# Editing a nanobody against Helicobacter ClpS

The target was the ATP-dependent Clp protease adapter protein ClpS from Helicobacter sp. 11S02629-2.

Target sequence: MTTNQSEKDEGLLTKNEAQNLKPSLYAVIIFNDNYTTMEFVVNMLMMIFDKDKTEANFIMMHIHTKGEGIGGIYPYDIAEYKLQAARDLAREAKEPLVLEIREVS

Starting nanobody (numbered sequentially, without an antibody scheme): EVQLVESGGGVVQPGGSLRLSCAASGSVSGIEAMAWYRQAPGKQRELVALIYINGETLSADSVKGRFTISRVNAKDTVYLQMNSLRPEDTALYYCYMRRLDGHLVRKYWGQGTLVTVSS

A model of the two together, with the target as the first chain:
């Protein structure tokens, strides 16, 4: 059995190559603050993150009680687009909302 | 196409427990989140609990400490462990899944499994 050396090399290279070819997923993280309105967060989740009203309200309350929450999980290009769209919406509404992207393993 | 199949509903006395299961059929990739919703007669459907692919969960305040959502090793199956059941938990429970299909977010609903908590 050649598992230790050749399988390690092929396995390592194959896994690295597979990971390099498969896009990682990214969570758009929304942080709580004492100034951004709950209505703004719900509307942002519906407009930008494709949530229905029921889920948007639950995510908003989760952010409020836990300090942060996930707006959505997407490939990098979509996550970055939605992050920037959410930042633009907050800036136009003069809300100090903070968002970031975190890689999901 | 993906189909969600719920099981585990039934009739139980107050204080009892049930475990709901939901399995996704077919070859499923790109699961972003799975969830349980419920709808009692004459009421709006409400989110009960949700689990993201990264393992983070959220749940309704009304069920915290009593209901636990879980997935097993990134499988296409989600569970809802319901403990300390109350009559107000009586509802049709729906499995829900969001998945990424390229740039599209696709949403799937199960047919529901009935939970009755009778006094």
């Amino acid at each position: 059995m050649t598992t230790n050396q050749s399988e390690k090399d092929e396995g390592l290279l194959t896994k690295n190559e597979a990971q390099n070819l498969k896009p990682s997923l990214y969570a758009v993280i929304i942080f709580n603050d004492n100034y951004t309105t709950m209505e703004f967060v719900v509307n942002m989740l519906m407009m930008i993150f494709d949530k229905d009203k029921t889920e948007a309200n639950f995510i908003m309350m989760h952010i409020h009680t836990k300090g942060e929450g996930i707006g959505g999980i997407y490939p990098y290009d979509i996550a970055e687009y939605k992050l920037q769209a959410a930042r633009d919406l907050a800036r136009e509404a003069k809300e100090p909302l903070v968002l970031e992207i975190r890689e999901v393993s | 196409e993906v189909q969600l199949v719920e099981s585990g509903g039934g009739v139980v006395q107050p204080g009892g427990s049930l475990r709901l299961s939901c399995a996704a059929s077919g070859s499923v990739s790109g699961i972003e989140a799975m969830a349980w919703y419920r709808q009692a007669p004459g009421k709006q459907r409400e989110l009960v609990a949700l689990i993201y692919i990264n393992g983070e969960t959220l749940s309704a305040d009304s069920v915290k400490g009593r209901f636990t959502i879980s997935r097993v090793n990134a499988k296409d199956t989600v569970y809802l462990q319901m403990n300390s059941l109350r009559p107000e938990d009586t509802a049709l429970y729906y499995c829900y899944m969001r998945r990424l299909d390229g740039h599209l977010v696709r949403k799937y609903w199960g047919q529901g499994t009935l939970v009755t908590v009778s006094s």

All structures and binding effects here were computed rather than measured, so they may be mistaken.

## Step 1: Y96L

Y96L, in CDR3, was inferior by the score, and the starting design remained the running best. Tyr96 had only grazed the target's Glu55, and the shorter leucine made no lasting contact. The nanobody's Tyr37 gained a hydrogen bond to target Asp52, but its Asn54 and Arg98 stopped packing against target Val104 and Lys51. The tyrosine may have helped position the binding face.

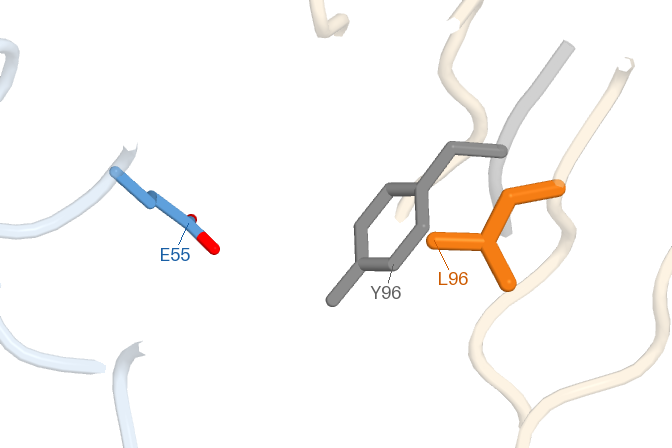
Y96L near Glu55, with the old side chain in gray, the new one in orange and target residues in blue. Here and below, any dashes link polar atoms that lie close in one sampled model; the text goes by what most predictions agree on, which may be fewer bonds.

## Step 2: E56R and L100E

Together, E56R in CDR2 and L100E in CDR3 were expected to reduce affinity sharply and were discarded. Glu56 had rested against the target's Ile70, and Leu100 against its Tyr74, but the variant could not be placed reliably. A charge reversal and a new charge at a hydrophobic contact were both plausible causes, and this step could not separate them.

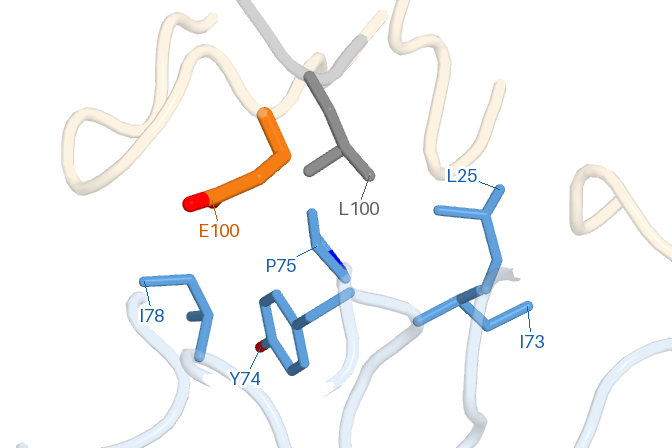
L100E with target residues Leu25, Ile73, Tyr74, Pro75 and Ile78.

## Step 3: Y52H

The CDR2 edit Y52H proved inferior by the score and was dropped. Tyr52 had lain against Ile70 and Ile73 on a target strand while hydrogen bonding to the Ile70 backbone. Histidine kept the packing but lost the bond, probably because its smaller ring could not reach as far.

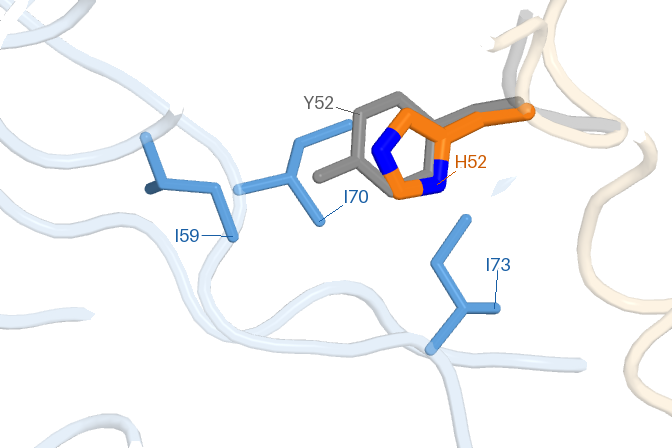
Y52H with the target's Ile59, Ile70 and Ile73.

## Step 4: Y52V

With Y52V, a large reduction in affinity was expected, so tyrosine stayed. No dependable binding pose emerged. Valine offered neither a ring to cover the target's two isoleucines nor a side-chain hydrogen bond, suggesting that hydrophobicity alone was not enough here.

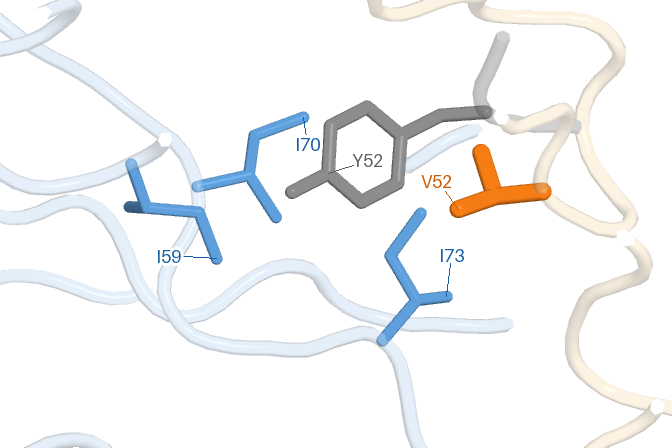
Y52V alongside target Ile59, Ile70 and Ile73.

## Step 5: S59L

S59L, in CDR2, was superior by the score and became the running best. Both serine and leucine merely brushed Phe58 on a target helix, and the nanobody's neighboring Ala60 lost its packing against that ring. The contacts did not explain the gain.

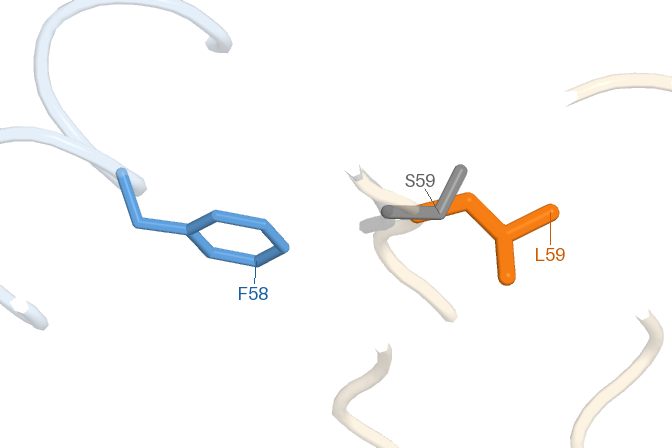
S59L near the target's Phe58.

## Step 6: L59F

Changing the same position again with L59F was expected to reduce affinity, and leucine was retained. Phenylalanine was just as marginal a neighbor of target Phe58. Its extra bulk bought no new contact, though why it fared worse was unclear.

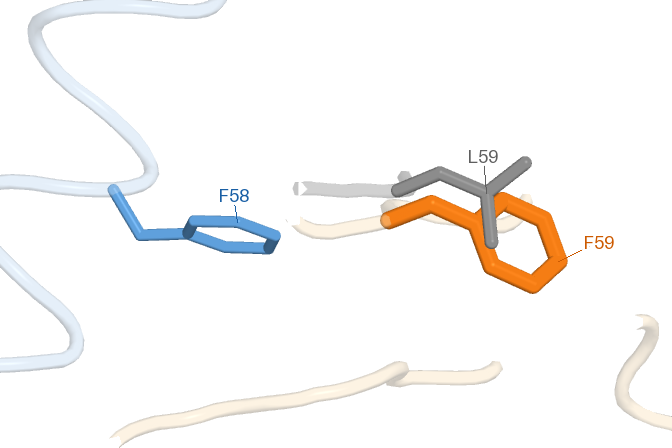
L59F beside target Phe58.

## Step 7: N54D

By the score, the CDR2 edit N54D was far inferior, and it was rejected. Aspartate touched the target's Val104 as asparagine had, but two hydrogen bonds to the target backbone disappeared: nanobody Glu32 to Ile73, and Tyr52 to Ile70. A negative charge beside this nonpolar patch may have pushed the loops out of alignment with the strand.

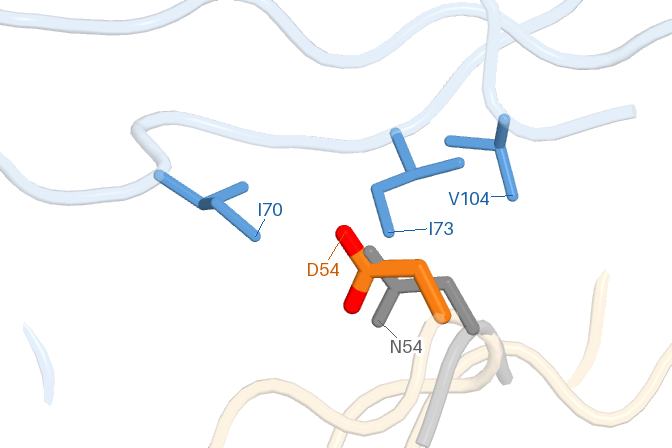
N54D with target residues Ile70, Ile73 and Val104.

## Step 8: I53A

I53A, also in CDR2, was expected to reduce affinity greatly and was not kept. Ile53 had packed against the target's Ile73, which alanine hardly reached. The nanobody's Ala60 regained contact with target Phe58, but that apparently could not replace the lost hydrophobic surface.

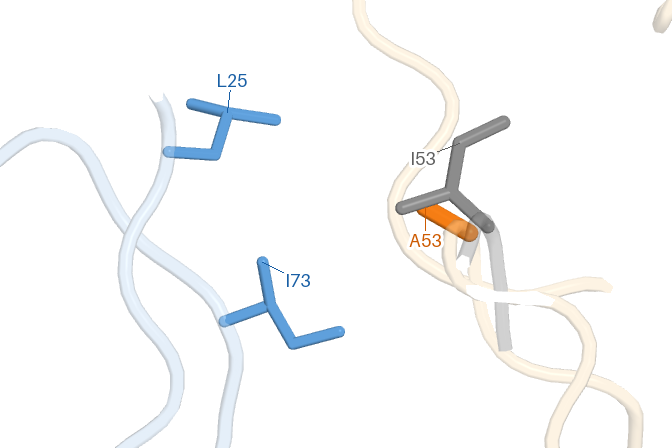
I53A with the target's Leu25 and Ile73.

## Step 9: L100F

The CDR3 variant L100F came out inferior by the score, leaving leucine in place. Phenylalanine kept the contact with target Tyr74 and added Pro75, while the nanobody's His103 gained packing and a hydrogen bond with target Asp77. However, Glu32 and Tyr52 of the nanobody lost their bonds to the strand backbone. The bigger ring may have shifted the binder, trading valuable contacts for less useful ones.

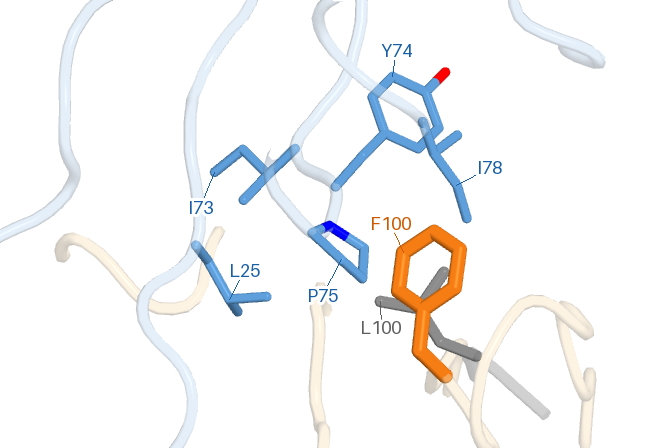
L100F among target Leu25, Ile73, Tyr74, Pro75 and Ile78.

## Step 10: L58E and R98K

Combining L58E in CDR2 with R98K in CDR3 gave a far inferior design by the score, and neither edit was kept. Glutamate still lay against the target's Phe58 and His62, as leucine had. Lysine preserved arginine's salt bridge to target Glu55 and its proximity to the like-charged Lys51. Pressing a carboxylate against an aromatic surface could have been costly, but the edits were not tested separately.

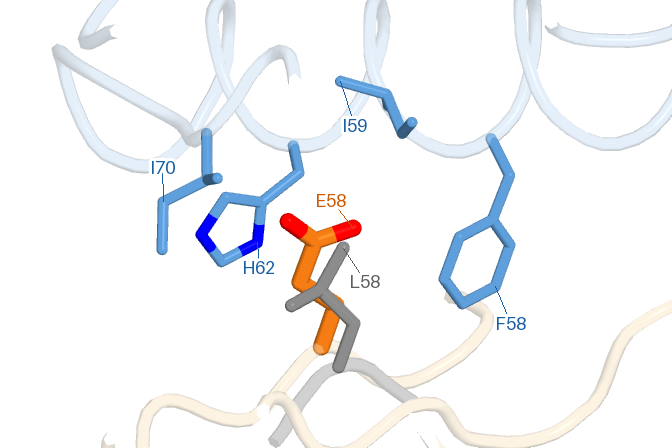
L58E with target Phe58, Ile59, His62 and Ile70.

## Step 11: A33S and R106G

A33S in CDR1 and R106G in CDR3 were jointly expected to enhance affinity, and both entered the running best. Neither position held a steady target contact before or after.

Elsewhere, the nanobody's Glu32 formed a salt bridge with target Lys51. Its Arg98 exchanged the Glu55 salt bridge for hydrogen bonds to the backbone of target Phe49 and Asp50, and its Lys64 moved away from the like-charged target Lys66. The benefit was probably indirect, perhaps through loop shape, and could not be assigned to either edit.

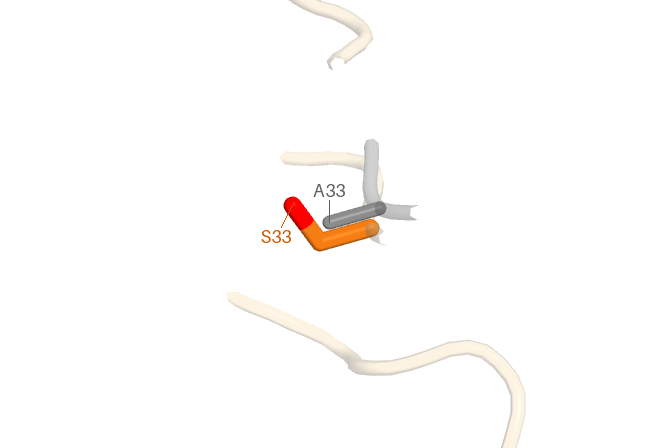
A33S, with no target residue close enough to be drawn.

## Step 12: V28T

V28T, in CDR1, was about level by the score, so the running best kept valine. Neither of these similarly shaped side chains engaged the target. The nanobody's Val105 gained contact with target Asp50, its His103 left target Ile78, and its Lys64 returned toward target Lys66, with no clear net effect.

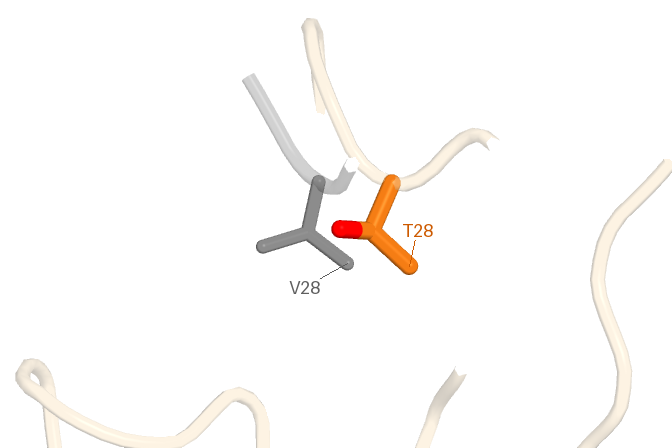
V28T, too distant from the target for any target residue to appear.

## Step 13: Y52D and R98N

A steep drop in affinity was expected from Y52D in CDR2 paired with R98N in CDR3, and the pair was abandoned. Tyr52 had gripped the target's strand and Arg98 the region from Phe49 to Lys51, but with two short polar replacements there was no trustworthy pose. Earlier results made the tyrosine's loss a likely contributor, while the effect of Asn98 stayed unknown.

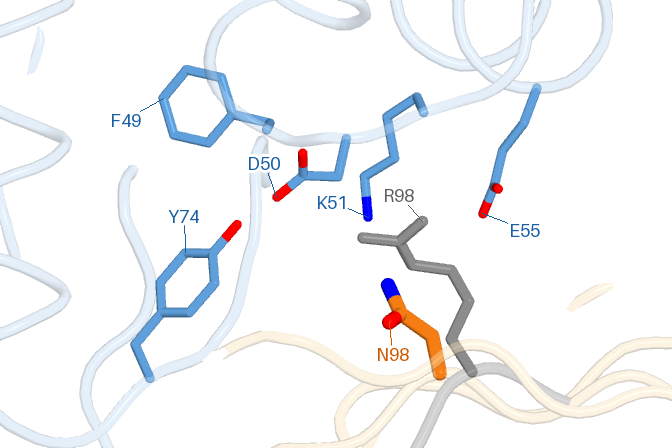
R98N with target Phe49, Asp50, Lys51, Glu55 and Tyr74.

## Step 14: Y52N and N54S

The CDR2 pair Y52N and N54S was far inferior by the score and was set aside. Tyr52 had covered target Ile70 and Ile73, and Asn54 had touched target Val104, whereas the variant had no reliable placement. This fitted a need for a large ring at position 52 but said little about serine itself.

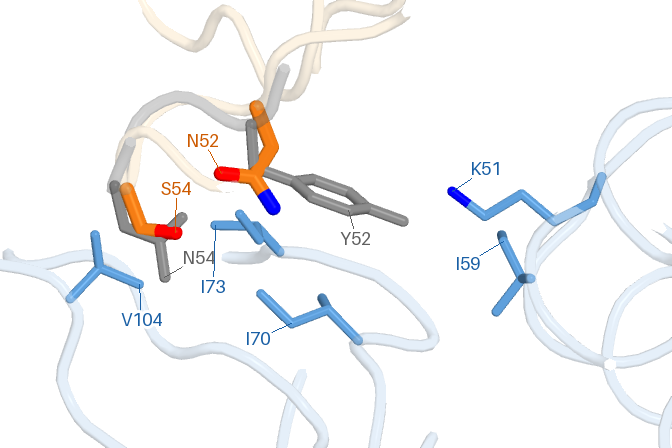
Y52N and N54S with the target's Lys51, Ile59, Ile70, Ile73 and Val104.

## Step 15: R98L

R98L, in CDR3, was expected to enhance affinity and was carried forward. Leucine gave up arginine's hydrogen bonds to the backbone of target Phe49 and Asp50 but still packed against Lys51, now without a competing positive charge. The nanobody also gained packing from Glu32 to target Gly72, Tyr37 to Thr54, and Val105 to Asp50. Less repulsion and a closer fit plausibly outweighed the lost bonds.

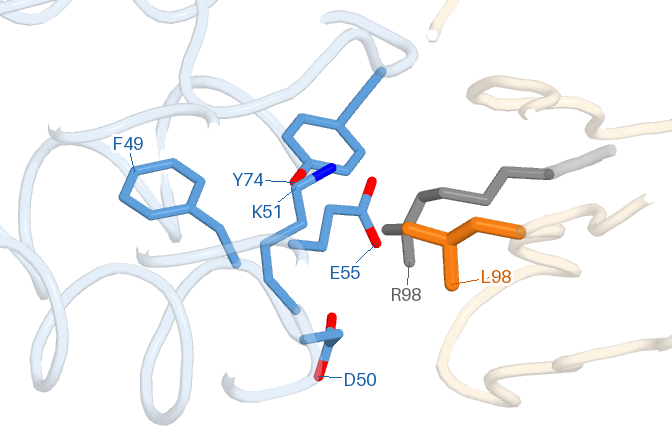
R98L among target Phe49, Asp50, Lys51, Glu55 and Tyr74.

## Step 16: N54D

Made on the new running best, N54D was again expected to reduce affinity severely, so asparagine remained. Asn54 had packed against target Ile73 and Val104, and the aspartate variant yielded no credible pose. Since the two side chains are nearly the same size, the added charge or lost amide was the likely problem.

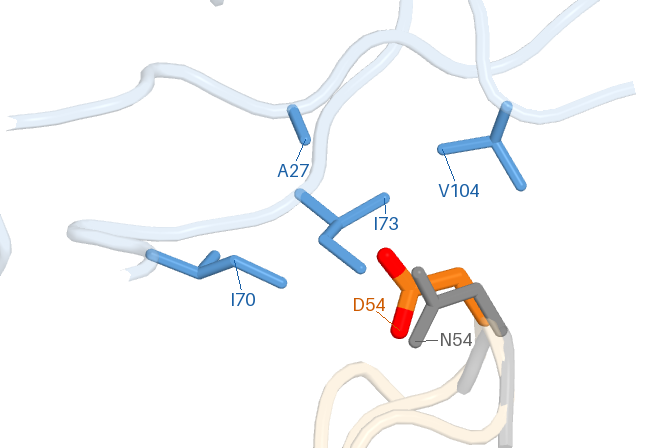
N54D laid onto the earlier design's pose, with target Ala27, Ile70, Ile73 and Val104.

## The resulting design

The overall best design carried A33S, S59L, R98L and R106G. It was far superior to the start by the score, and its interface was predicted with confidence.

Final sequence: EVQLVESGGGVVQPGGSLRLSCAASGSVSGIESMAWYRQAPGKQRELVALIYINGETLLADSVKGRFTISRVNAKDTVYLQMNSLRPEDTALYYCYMLRLDGHLVGKYWGQGTLVTVSS

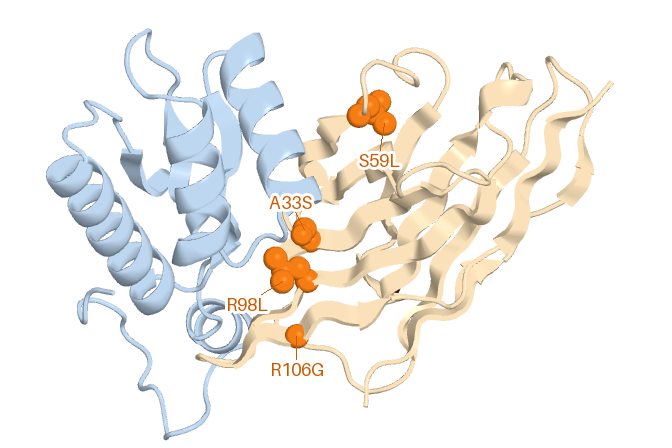
The whole final complex, with the target in pale blue, the binder in pale orange and side chains differing from the start as orange spheres.

## What the predictions favored against ClpS

The predictions favored a close grip on the target strand at Ile70 and Ile73. On the nanobody, that meant a ring able to hydrogen bond at Tyr52, hydrophobic bulk at Ile53 and a neutral amide at Asn54. Glu32 bonded to the same strand and paired with target Lys51.

Leucines supplied much of the remaining modelled interface. Leu47 and Leu58 covered the target helix around Phe58, Leu100 met target Tyr74, and Leu98 was preferred to arginine beside target Lys51. The nanobody's Lys107 bonded to the target's Asp50 backbone and formed a salt bridge with Asp52. Leu59 and the Ser33/Gly106 pair were favored despite little or no direct contact.

The predictions disfavored shrinking nanobody positions 52, 53 or 96, aspartate at 54, and phenylalanine at 59 or 100. New charges on hydrophobic contacts at 58 and 100 also looked risky, although that evidence came only from paired edits.